# Nanobody substitutions against a cyclophilin-like protein

The target is a cyclophilin-like domain-containing protein from Erysipelotrichales.

Target sequence: MIIQIGNVDLKVSLVDNEATRSLIERLKNGPITIAMNDYAKMEKVGDLGFSLPTDDKHTTTKSGDLILYLGHMFVIYYRPNTWNFTRLGTIENISDNQLQDLLGKGDVVVTLLLEK

Starting nanobody, numbered sequentially along the chain: QVQLVESGGGLVQAGGSLRLSCAASGSISDIYQMGWYRQAPGKQRELVAAIRSNGNTLYADSVKGRFTISRDNAKNTVYLQMNSLKPGDTAVYYCNLFILLRRGYASYWGQGTQVTVSS

Structure prediction before any mutation:
């Protein structure tokens, strides 16, 4: 999977679960654009516009982790947090500082798409 | 519990205009973002426009220059002025609310309003 942030395409390593399998099926129908908001200088969060199956587990996040929250909220973590989350995957080959610079301090728009 | 009521959808000729409204009611504090999404038959739901509490706006490229989002914070209401409508704008339009809580955040959806643009 690719996550596009601004003009930058980044590869995502997806975990294998019901949420990611359903997300892949939706992405076969085209890219998904998400308007994301900064929360607590820790994460970017946006509503997918649809629900995915959850597999919530007690989870500690790291920078670059992608999370499904409450079945319909897509979350990019850039600081650690611990809660009941469904893991989606992790952004590859990006440092913590590069990710924070790319995401910016405020809102950001991201696009999810399949690799060609 | 939050309730969203959309209104203003309908049938319109290409080149025409519609104004959508979405009123939020219930136990609401600190609405951070209000927005509009749309879903055409056989397609996935897509972002149309969003507006934040500070007035910052976001638009899908397909609607820039034709649609205008606005909000009335006192009434917890979001509006979408849709001008120069095209048949490709035909969809169910959904209101969305993003709320900041004491710990965390929540998102709420309306039931949708149909917009049909005839050629």

Every structure and binding outcome here is a computed prediction, not an experimental measurement.

## CDR3 and the target surface around Tyr39

What happens when the nanobody's CDR3 takes Gly104 to Arg and Tyr105 to Glu? The glycine's backbone hydrogen-bonds to target Tyr39. The tyrosine lies against target Tyr39, Val45, Tyr69 and Met73 and hydrogen-bonds to target Glu43.

Prediction: The mutant comes out far behind the parent sequence, meaning the best design so far, and has no reliable binding pose. A carboxylate probably suits this largely nonpolar patch poorly, though either substitution could be responsible.

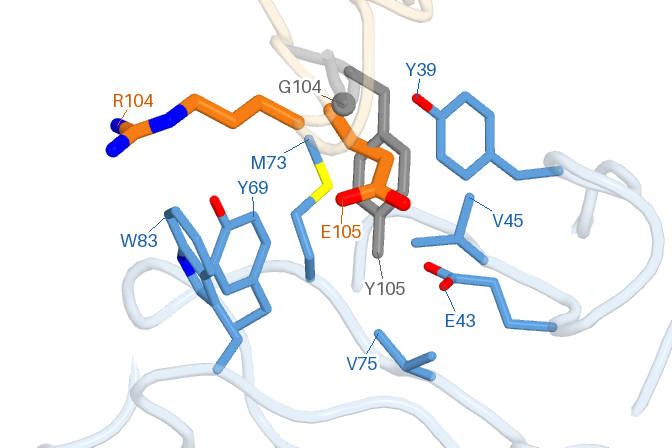
Tyr105 to Glu and Gly104 to Arg near target Tyr39, Glu43 and Met73, with old side chains gray, new ones orange and target residues blue. In every panel, a dashed line is a polar contact in that particular model; the text counts only contacts that most of the models share.

How does CDR1 Tyr32 to Arg fare alongside Gly104 to Ile and Ala106 to Tyr? Tyr32 rests on target Asn37, Gly104 bonds to target Tyr39, and Ala106 grazes target Met73.

Prediction: The set is predicted to be severely damaging, and the pose becomes uncertain. Added bulk may crowd CDR3, but the effects cannot be separated.

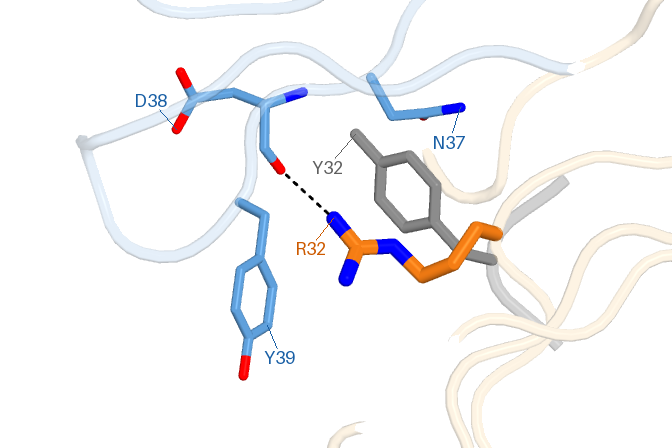
Tyr32 to Arg beside target Asn37, Asp38 and Tyr39.

What about Tyr105 to Trp alone, changing the ring that meets target Val45, Tyr69 and Met73?

Prediction: It is predicted to be very harmful, with no dependable placement. Tryptophan is aromatic too, so the patch seems to need tyrosine's particular shape or its hydroxyl.

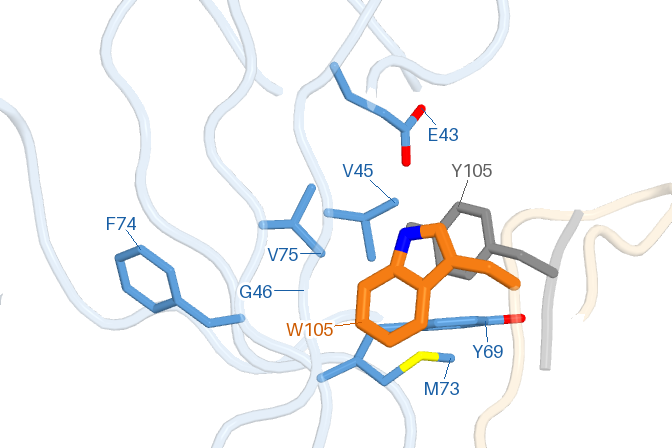
Tyr105 to Trp, laid onto the parent's pose, near target Glu43, Val45, Tyr69 and Met73.

Suppose Tyr105 to Met comes with Leu101 to Phe and Gly104 to Ile? Tyr105 covers the nonpolar patch, Leu101 brushes target Tyr39, and Gly104 bonds to that same tyrosine.

Prediction: This mutant falls far behind, and its pose is unresolved. A flexible methionine may replace a flat ring poorly, although the other substitutions may also contribute.

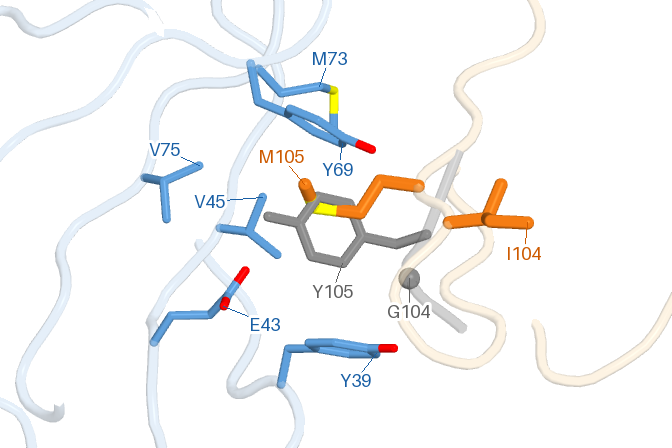
Tyr105 to Met and Gly104 to Ile near target Tyr39, Val45 and Met73.

## CDR2, CDR3 and the target's aspartates

What follows from CDR2 Arg52 to His, with Leu101 to Val and CDR3 Ser107 to Ile? Arg52 forms a salt bridge with target Asp107 and hydrogen-bonds to target Asn37 and the Met36 backbone. Leu101 skims target Tyr39, and Ser107 hydrogen-bonds to target Asp47.

Prediction: Heavy damage is predicted, and no convincing pose emerges. Losing polar partners for both aspartates is one possible cause.

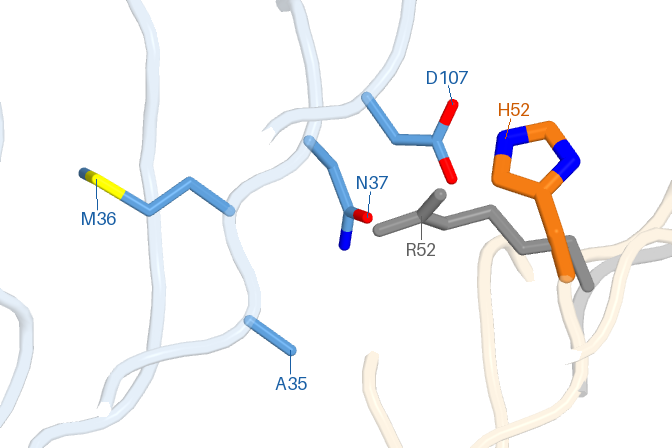
Arg52 to His, laid onto the parent's pose, near target Met36, Asn37 and Asp107.

How does Arg52 to Asn do alone, replacing the salt bridge partner of target Asp107?

Prediction: It comes out behind, without a trustworthy pose. A short amide probably offers neither arginine's reach nor much packing surface.

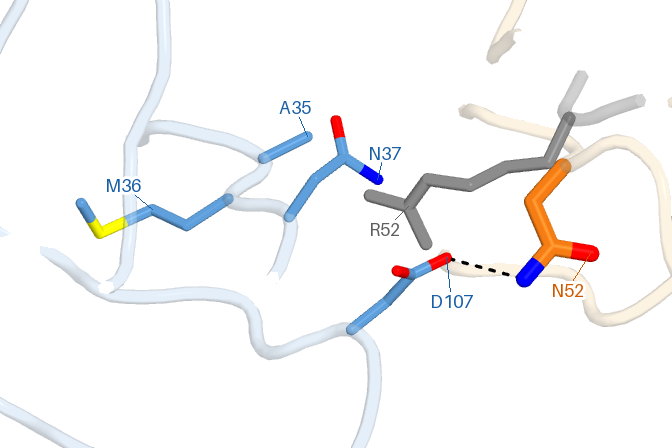
Arg52 to Asn near target Ala35, Asn37 and Asp107.

What if CDR3 takes Asn96 to Ile, Tyr105 to Leu and Ser107 to Ala? Asn96 just reaches target Asp47, Ser107 bonds to it, and Tyr105 sits on the patch around target Val45.

Prediction: The combination is predicted to be harmful, leaving the pose in doubt. None of the new side chains can hydrogen-bond, which may matter beside target Asp47 and Glu43.

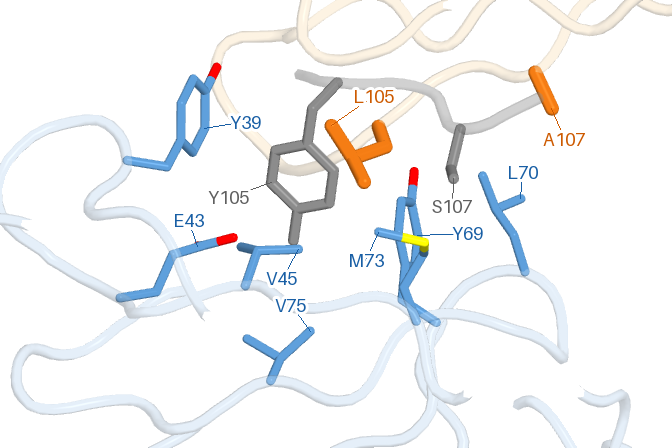
Tyr105 to Leu and Ser107 to Ala, with target Tyr39, Glu43, Val45 and Met73.

What does Ser107 to Asp do by itself, where the serine bonds to target Asp47?

Prediction: This substitution is predicted to be damaging, and the nanobody cannot be placed reliably. It probably trades a hydrogen bond for repulsion between carboxylates.

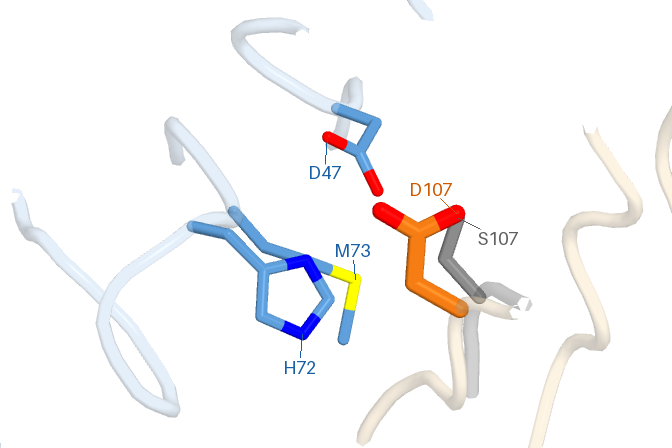
Ser107 to Asp, laid onto the parent's pose, near target Asp47, His72 and Met73.

And Arg52 to Phe, at the position that bonds to target Met36, Asn37 and Asp107?

Prediction: The mutant comes out far ahead and becomes the parent sequence. The ring packs against target Ala35, Asn37 and Asp107. Nanobody Asn54 now hydrogen-bonds to target Asp107, Tyr32 to the target Asp38 backbone, and framework Gln44 to target Arg26, while framework Trp109 loses its bond to target Asp47. Flat packing appears to be worth more here than the salt bridge, perhaps because a neighbour can satisfy the aspartate.

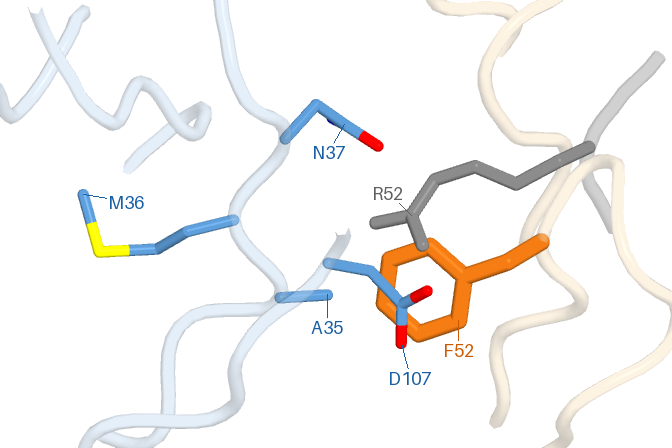
Arg52 to Phe with target Ala35, Met36, Asn37 and Asp107.

Next, how do Leu100 to Tyr, Arg102 to Tyr and Ser107 to Arg fare in CDR3? Leu100 leans on target Tyr39, Arg102 has no consistent partner, and Ser107 bonds to target Asp47.

Prediction: Together they are predicted to be very harmful, with no settled pose. Arginine could complement the aspartate's charge, but it or the new rings may not fit.

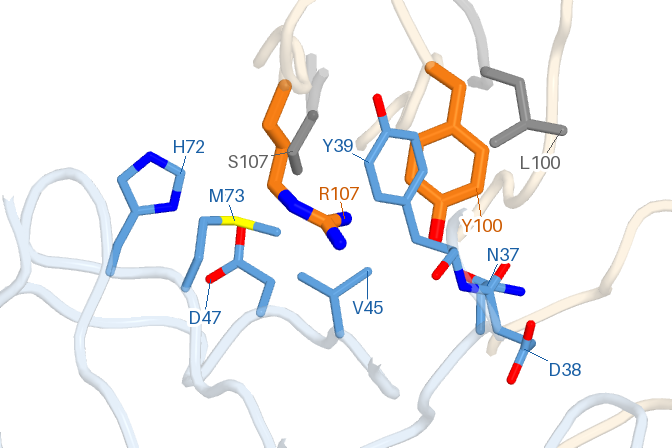
Ser107 to Arg and Leu100 to Tyr near target Tyr39, Asp47 and Met73.

## The target strand around Asn37 and its neighbours

What comes of Gln33 to Asn, Phe52 to Tyr and Gly104 to Asn? CDR1 Gln33 hydrogen-bonds to target Asn37, Phe52 covers target Ala35, Asn37 and Asp107, and Gly104 bonds to target Tyr39.

Prediction: The mutant lands far behind its parent. Both asparagines keep their predecessors' bonds. Tyr52 bonds to the target Met36 backbone but stops packing on target Ala35 and Asn37, and nanobody Asn54 releases target Asp107. The hydroxyl may displace the ring, though it is not tested alone.

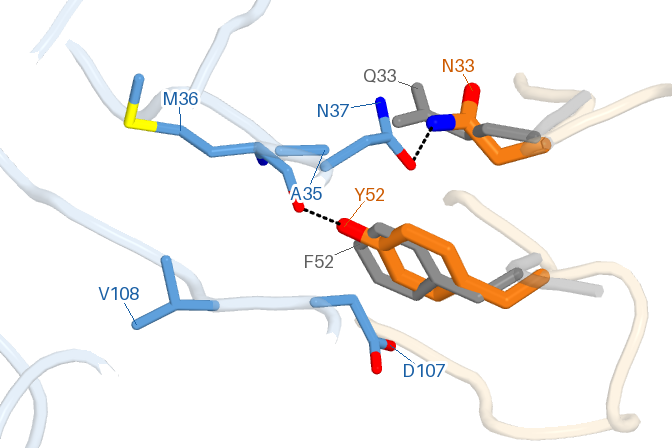
Phe52 to Tyr and Gln33 to Asn near target Ala35, Met36, Asn37 and Asp107.

How does Phe98 to His fare, where this CDR3 ring rests on target Val45 and Met73?

Prediction: A large setback is predicted. Histidine instead meets target Gly46 and hydrogen-bonds to target Asn37. Among other shifts, nanobody Trp109 regains its bond to target Asp47, while Tyr32 and Asn54 lose their bonds. New polar contacts apparently cannot make up for the lost hydrophobic packing.

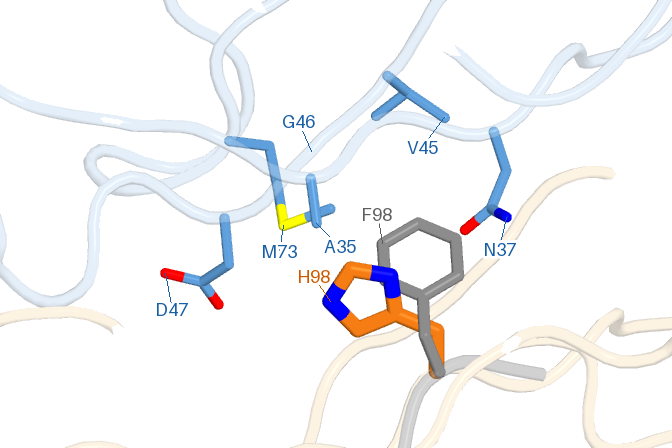
Phe98 to His near target Asn37, Val45, Gly46 and Met73.

What about Gln33 to Val, Gly104 to Ile and Ser107 to Lys? The old residues hydrogen-bond to target Asn37, Tyr39 and Asp47, respectively.

Prediction: These are predicted to be severely damaging, and no credible pose remains. Valine lacks the amide, while isoleucine and lysine may be too bulky, so the cause is unclear.

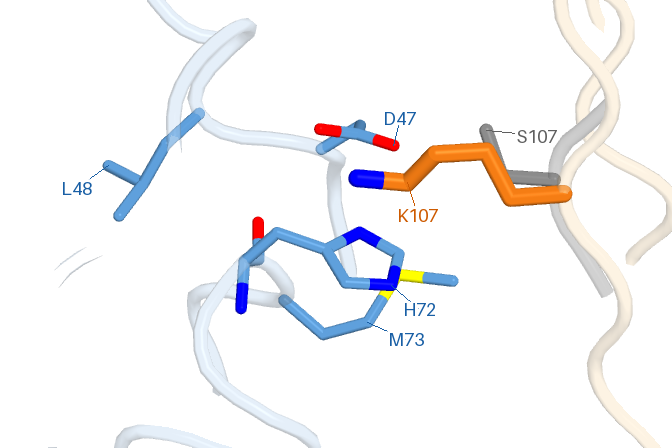
Ser107 to Lys, laid onto the parent's pose, near target Asp47, His72 and Met73.

What happens when CDR1 takes Tyr32 to Ala and Gln33 to Asn? Tyr32 lies on target Asn37 and bonds to the target Asp38 backbone, while Gln33 bonds to target Asn37.

Prediction: The pair is predicted to be helpful and is carried forward. Both residues still engage target Asn37, though the Asp38 bond goes. Nanobody Phe52 now reaches target Val109 and Leu58 reaches target Thr33, while Leu100 leaves target Tyr39. Smaller CDR1 side chains may let CDR2 settle closer.

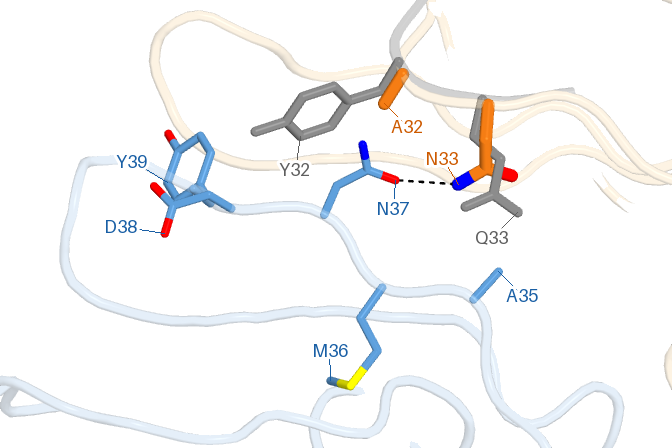
Tyr32 to Ala and Gln33 to Asn beside target Ala35, Asn37 and Asp38.

How do Leu101 to Ile and Tyr105 to Ile affect this parent? Leu101 grazes target Tyr39, and Tyr105 spans the nonpolar patch and bonds to target Glu43.

Prediction: They come out far behind. Ile101 remains marginal, and nanobody Leu100 returns to target Tyr39. Ile105 keeps target Tyr39, Val45 and Met73 but loses Tyr69 and Glu43, suggesting that hydrophobicity without tyrosine's reach is insufficient.

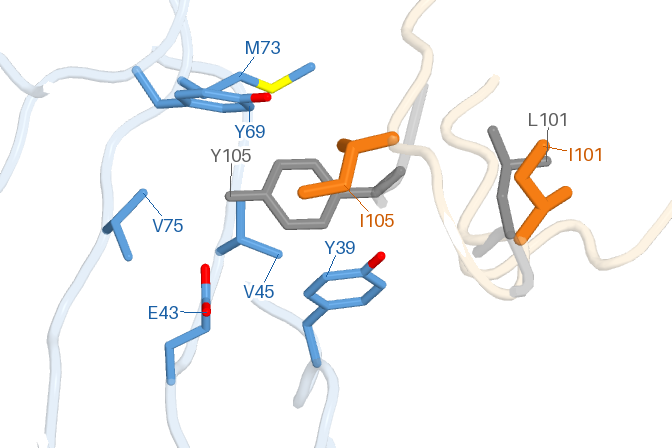
Tyr105 to Ile and Leu101 to Ile near target Tyr39, Glu43 and Tyr69.

## CDR2 and CDR1 across the target's strands

What does Phe52 to Leu do, given that the ring touches target Ala35, Asn37, Asp107 and Val109?

Prediction: The substitution is predicted to be very harmful. Leucine retains only target Asp107, and nanobody Leu58 loses target Ala35. Nanobody Ser53 and Asn54 gain bonds to the aspartate, but these seem a poor exchange for the ring's broad face.

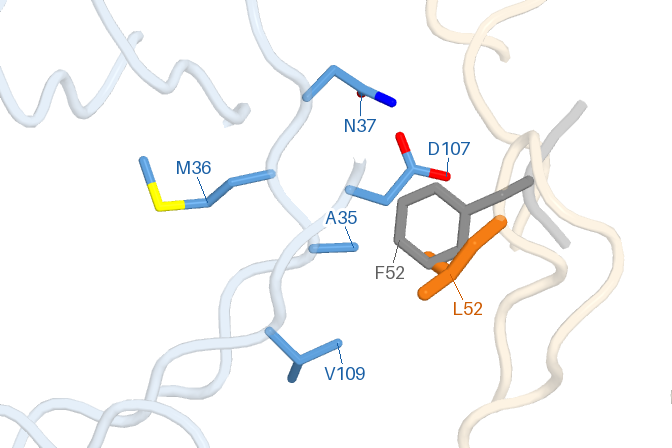
Phe52 to Leu with target Ala35, Asn37, Asp107 and Val109.

What if Ala32 to Phe joins Asn54 to Ser and Leu58 to Tyr in CDR2? Ala32 touches target Asn37, Asn54 only brushes target Asp107, and Leu58 rests on target Thr33, Ala35 and Val109.

Prediction: This set is predicted to be advantageous and forms the new parent sequence. Phe32 packs on target Asn37 and bonds to it through its own backbone. Tyr58 keeps target Thr33 and Val109 but not Ala35. Nanobody Ser54 and Asn56 both bond to target Asp107, Leu100 regains target Tyr39, and Gln44 switches to the target Arg26 backbone. Better hydrogen bonding may explain the gain, but no single substitution can be credited.

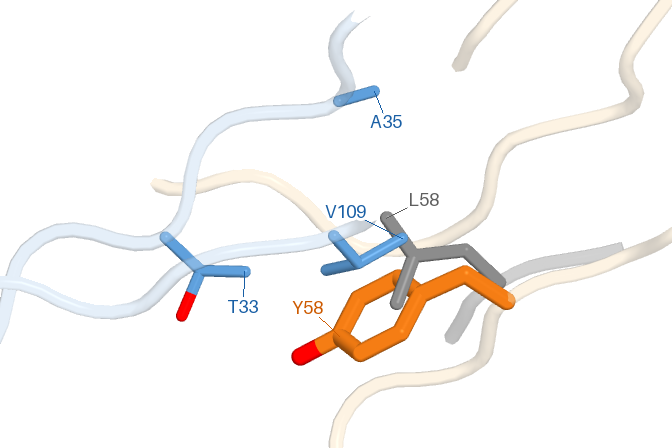
Leu58 to Tyr with target Thr33, Ala35 and Val109.

How do Phe32 to Thr, Phe98 to Arg and Gly104 to Phe fare? Phe32 engages target Asn37, Phe98 covers target Val45 and Met73, and Gly104 bonds to target Tyr39.

Prediction: The mutant finishes far behind. Thr32 scarcely reaches target Asn37, Arg98 turns to the target Ala35 backbone, and Phe104 finds no lasting partner. Nanobody Asn56 and Trp109 also lose their bonds to the target's aspartates. As with histidine, a polar residue at 98 abandons the hydrophobic patch, probably adding to the loss.

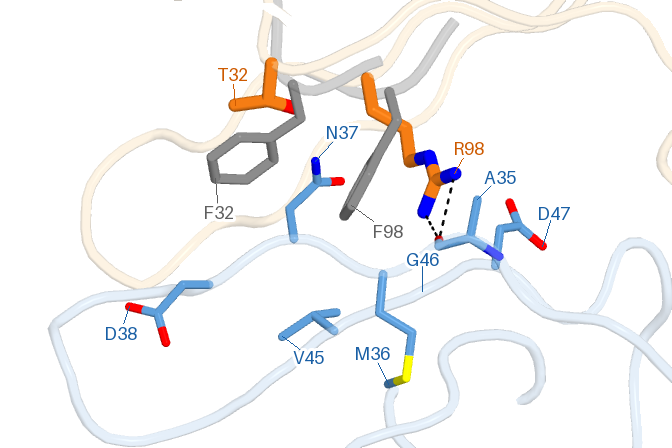
Phe98 to Arg and Phe32 to Thr near target Ala35, Asn37 and Val45.

What follows from Phe32 to Met, Phe52 to Val and Leu100 to Gly? Phe32 meets target Asn37, Phe52 spans target Ala35, Asn37, Asp107 and Val109, and Leu100 rests on target Tyr39.

Prediction: Substantial harm is predicted. Met32 preserves the old contacts, but Val52 keeps only target Asp107 and Gly100 loses its partner. Nanobody Tyr58 takes over bonding to that aspartate from Ser54 and Asn56. Reduced packing at 52 and 100 is the likely cost.

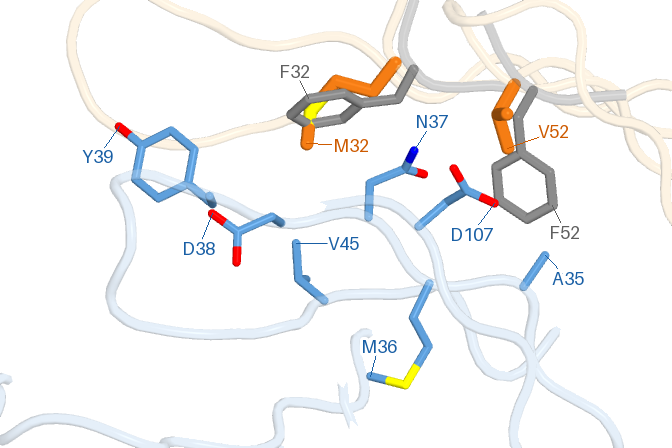
Phe52 to Val and Phe32 to Met near target Ala35, Asn37 and Asp107.

## The whole interface

The best design has Phe32, Asn33, Phe52, Ser54 and Tyr58 in place of the starting residues, with CDR3 unchanged. It comes out far ahead of the start in the prediction, with a confidently modelled interface.

Final sequence: QVQLVESGGGLVQAGGSLRLSCAASGSISDIFNMGWYRQAPGKQRELVAAIFSSGNTYYADSVKGRFTISRDNAKNTVYLQMNSLKPGDTAVYYCNLFILLRRGYASYWGQGTQVTVSS

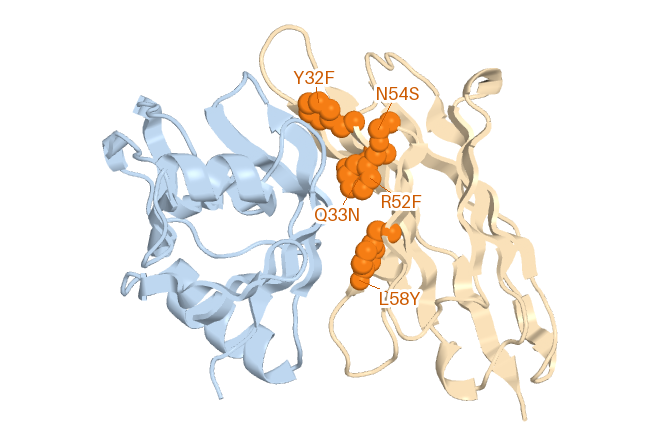
The final complex, with the target pale blue, the nanobody pale orange and side chains that differ from the start as orange spheres.

The predictions favor aromatic rings at three nanobody positions: Phe52 over target Ala35, Asn37 and Val109, Phe98 on target Val45 and Met73, and Tyr105 across target Tyr39, Val45, Tyr69 and Met73. Each is supported by single substitutions.

Around these, they favor small, neutral hydrogen-bond donors: nanobody Ser54 and Asn56 for target Asp107, Asn33 for target Asn37, and Ser107, helped by Trp109, for target Asp47. Nanobody Tyr58 and Leu100 add packing, and position 32 appears more flexible. Glycine is the safest choice at 104, although it was only changed alongside other residues.

The predictions argue against aliphatic or small polar residues at nanobody position 52, polar ones at 98, replacing Tyr105 even with tryptophan, and placing an acid opposite target Asp47. Extra hydrogen bonds do not appear to repay the loss of a well-fitted ring.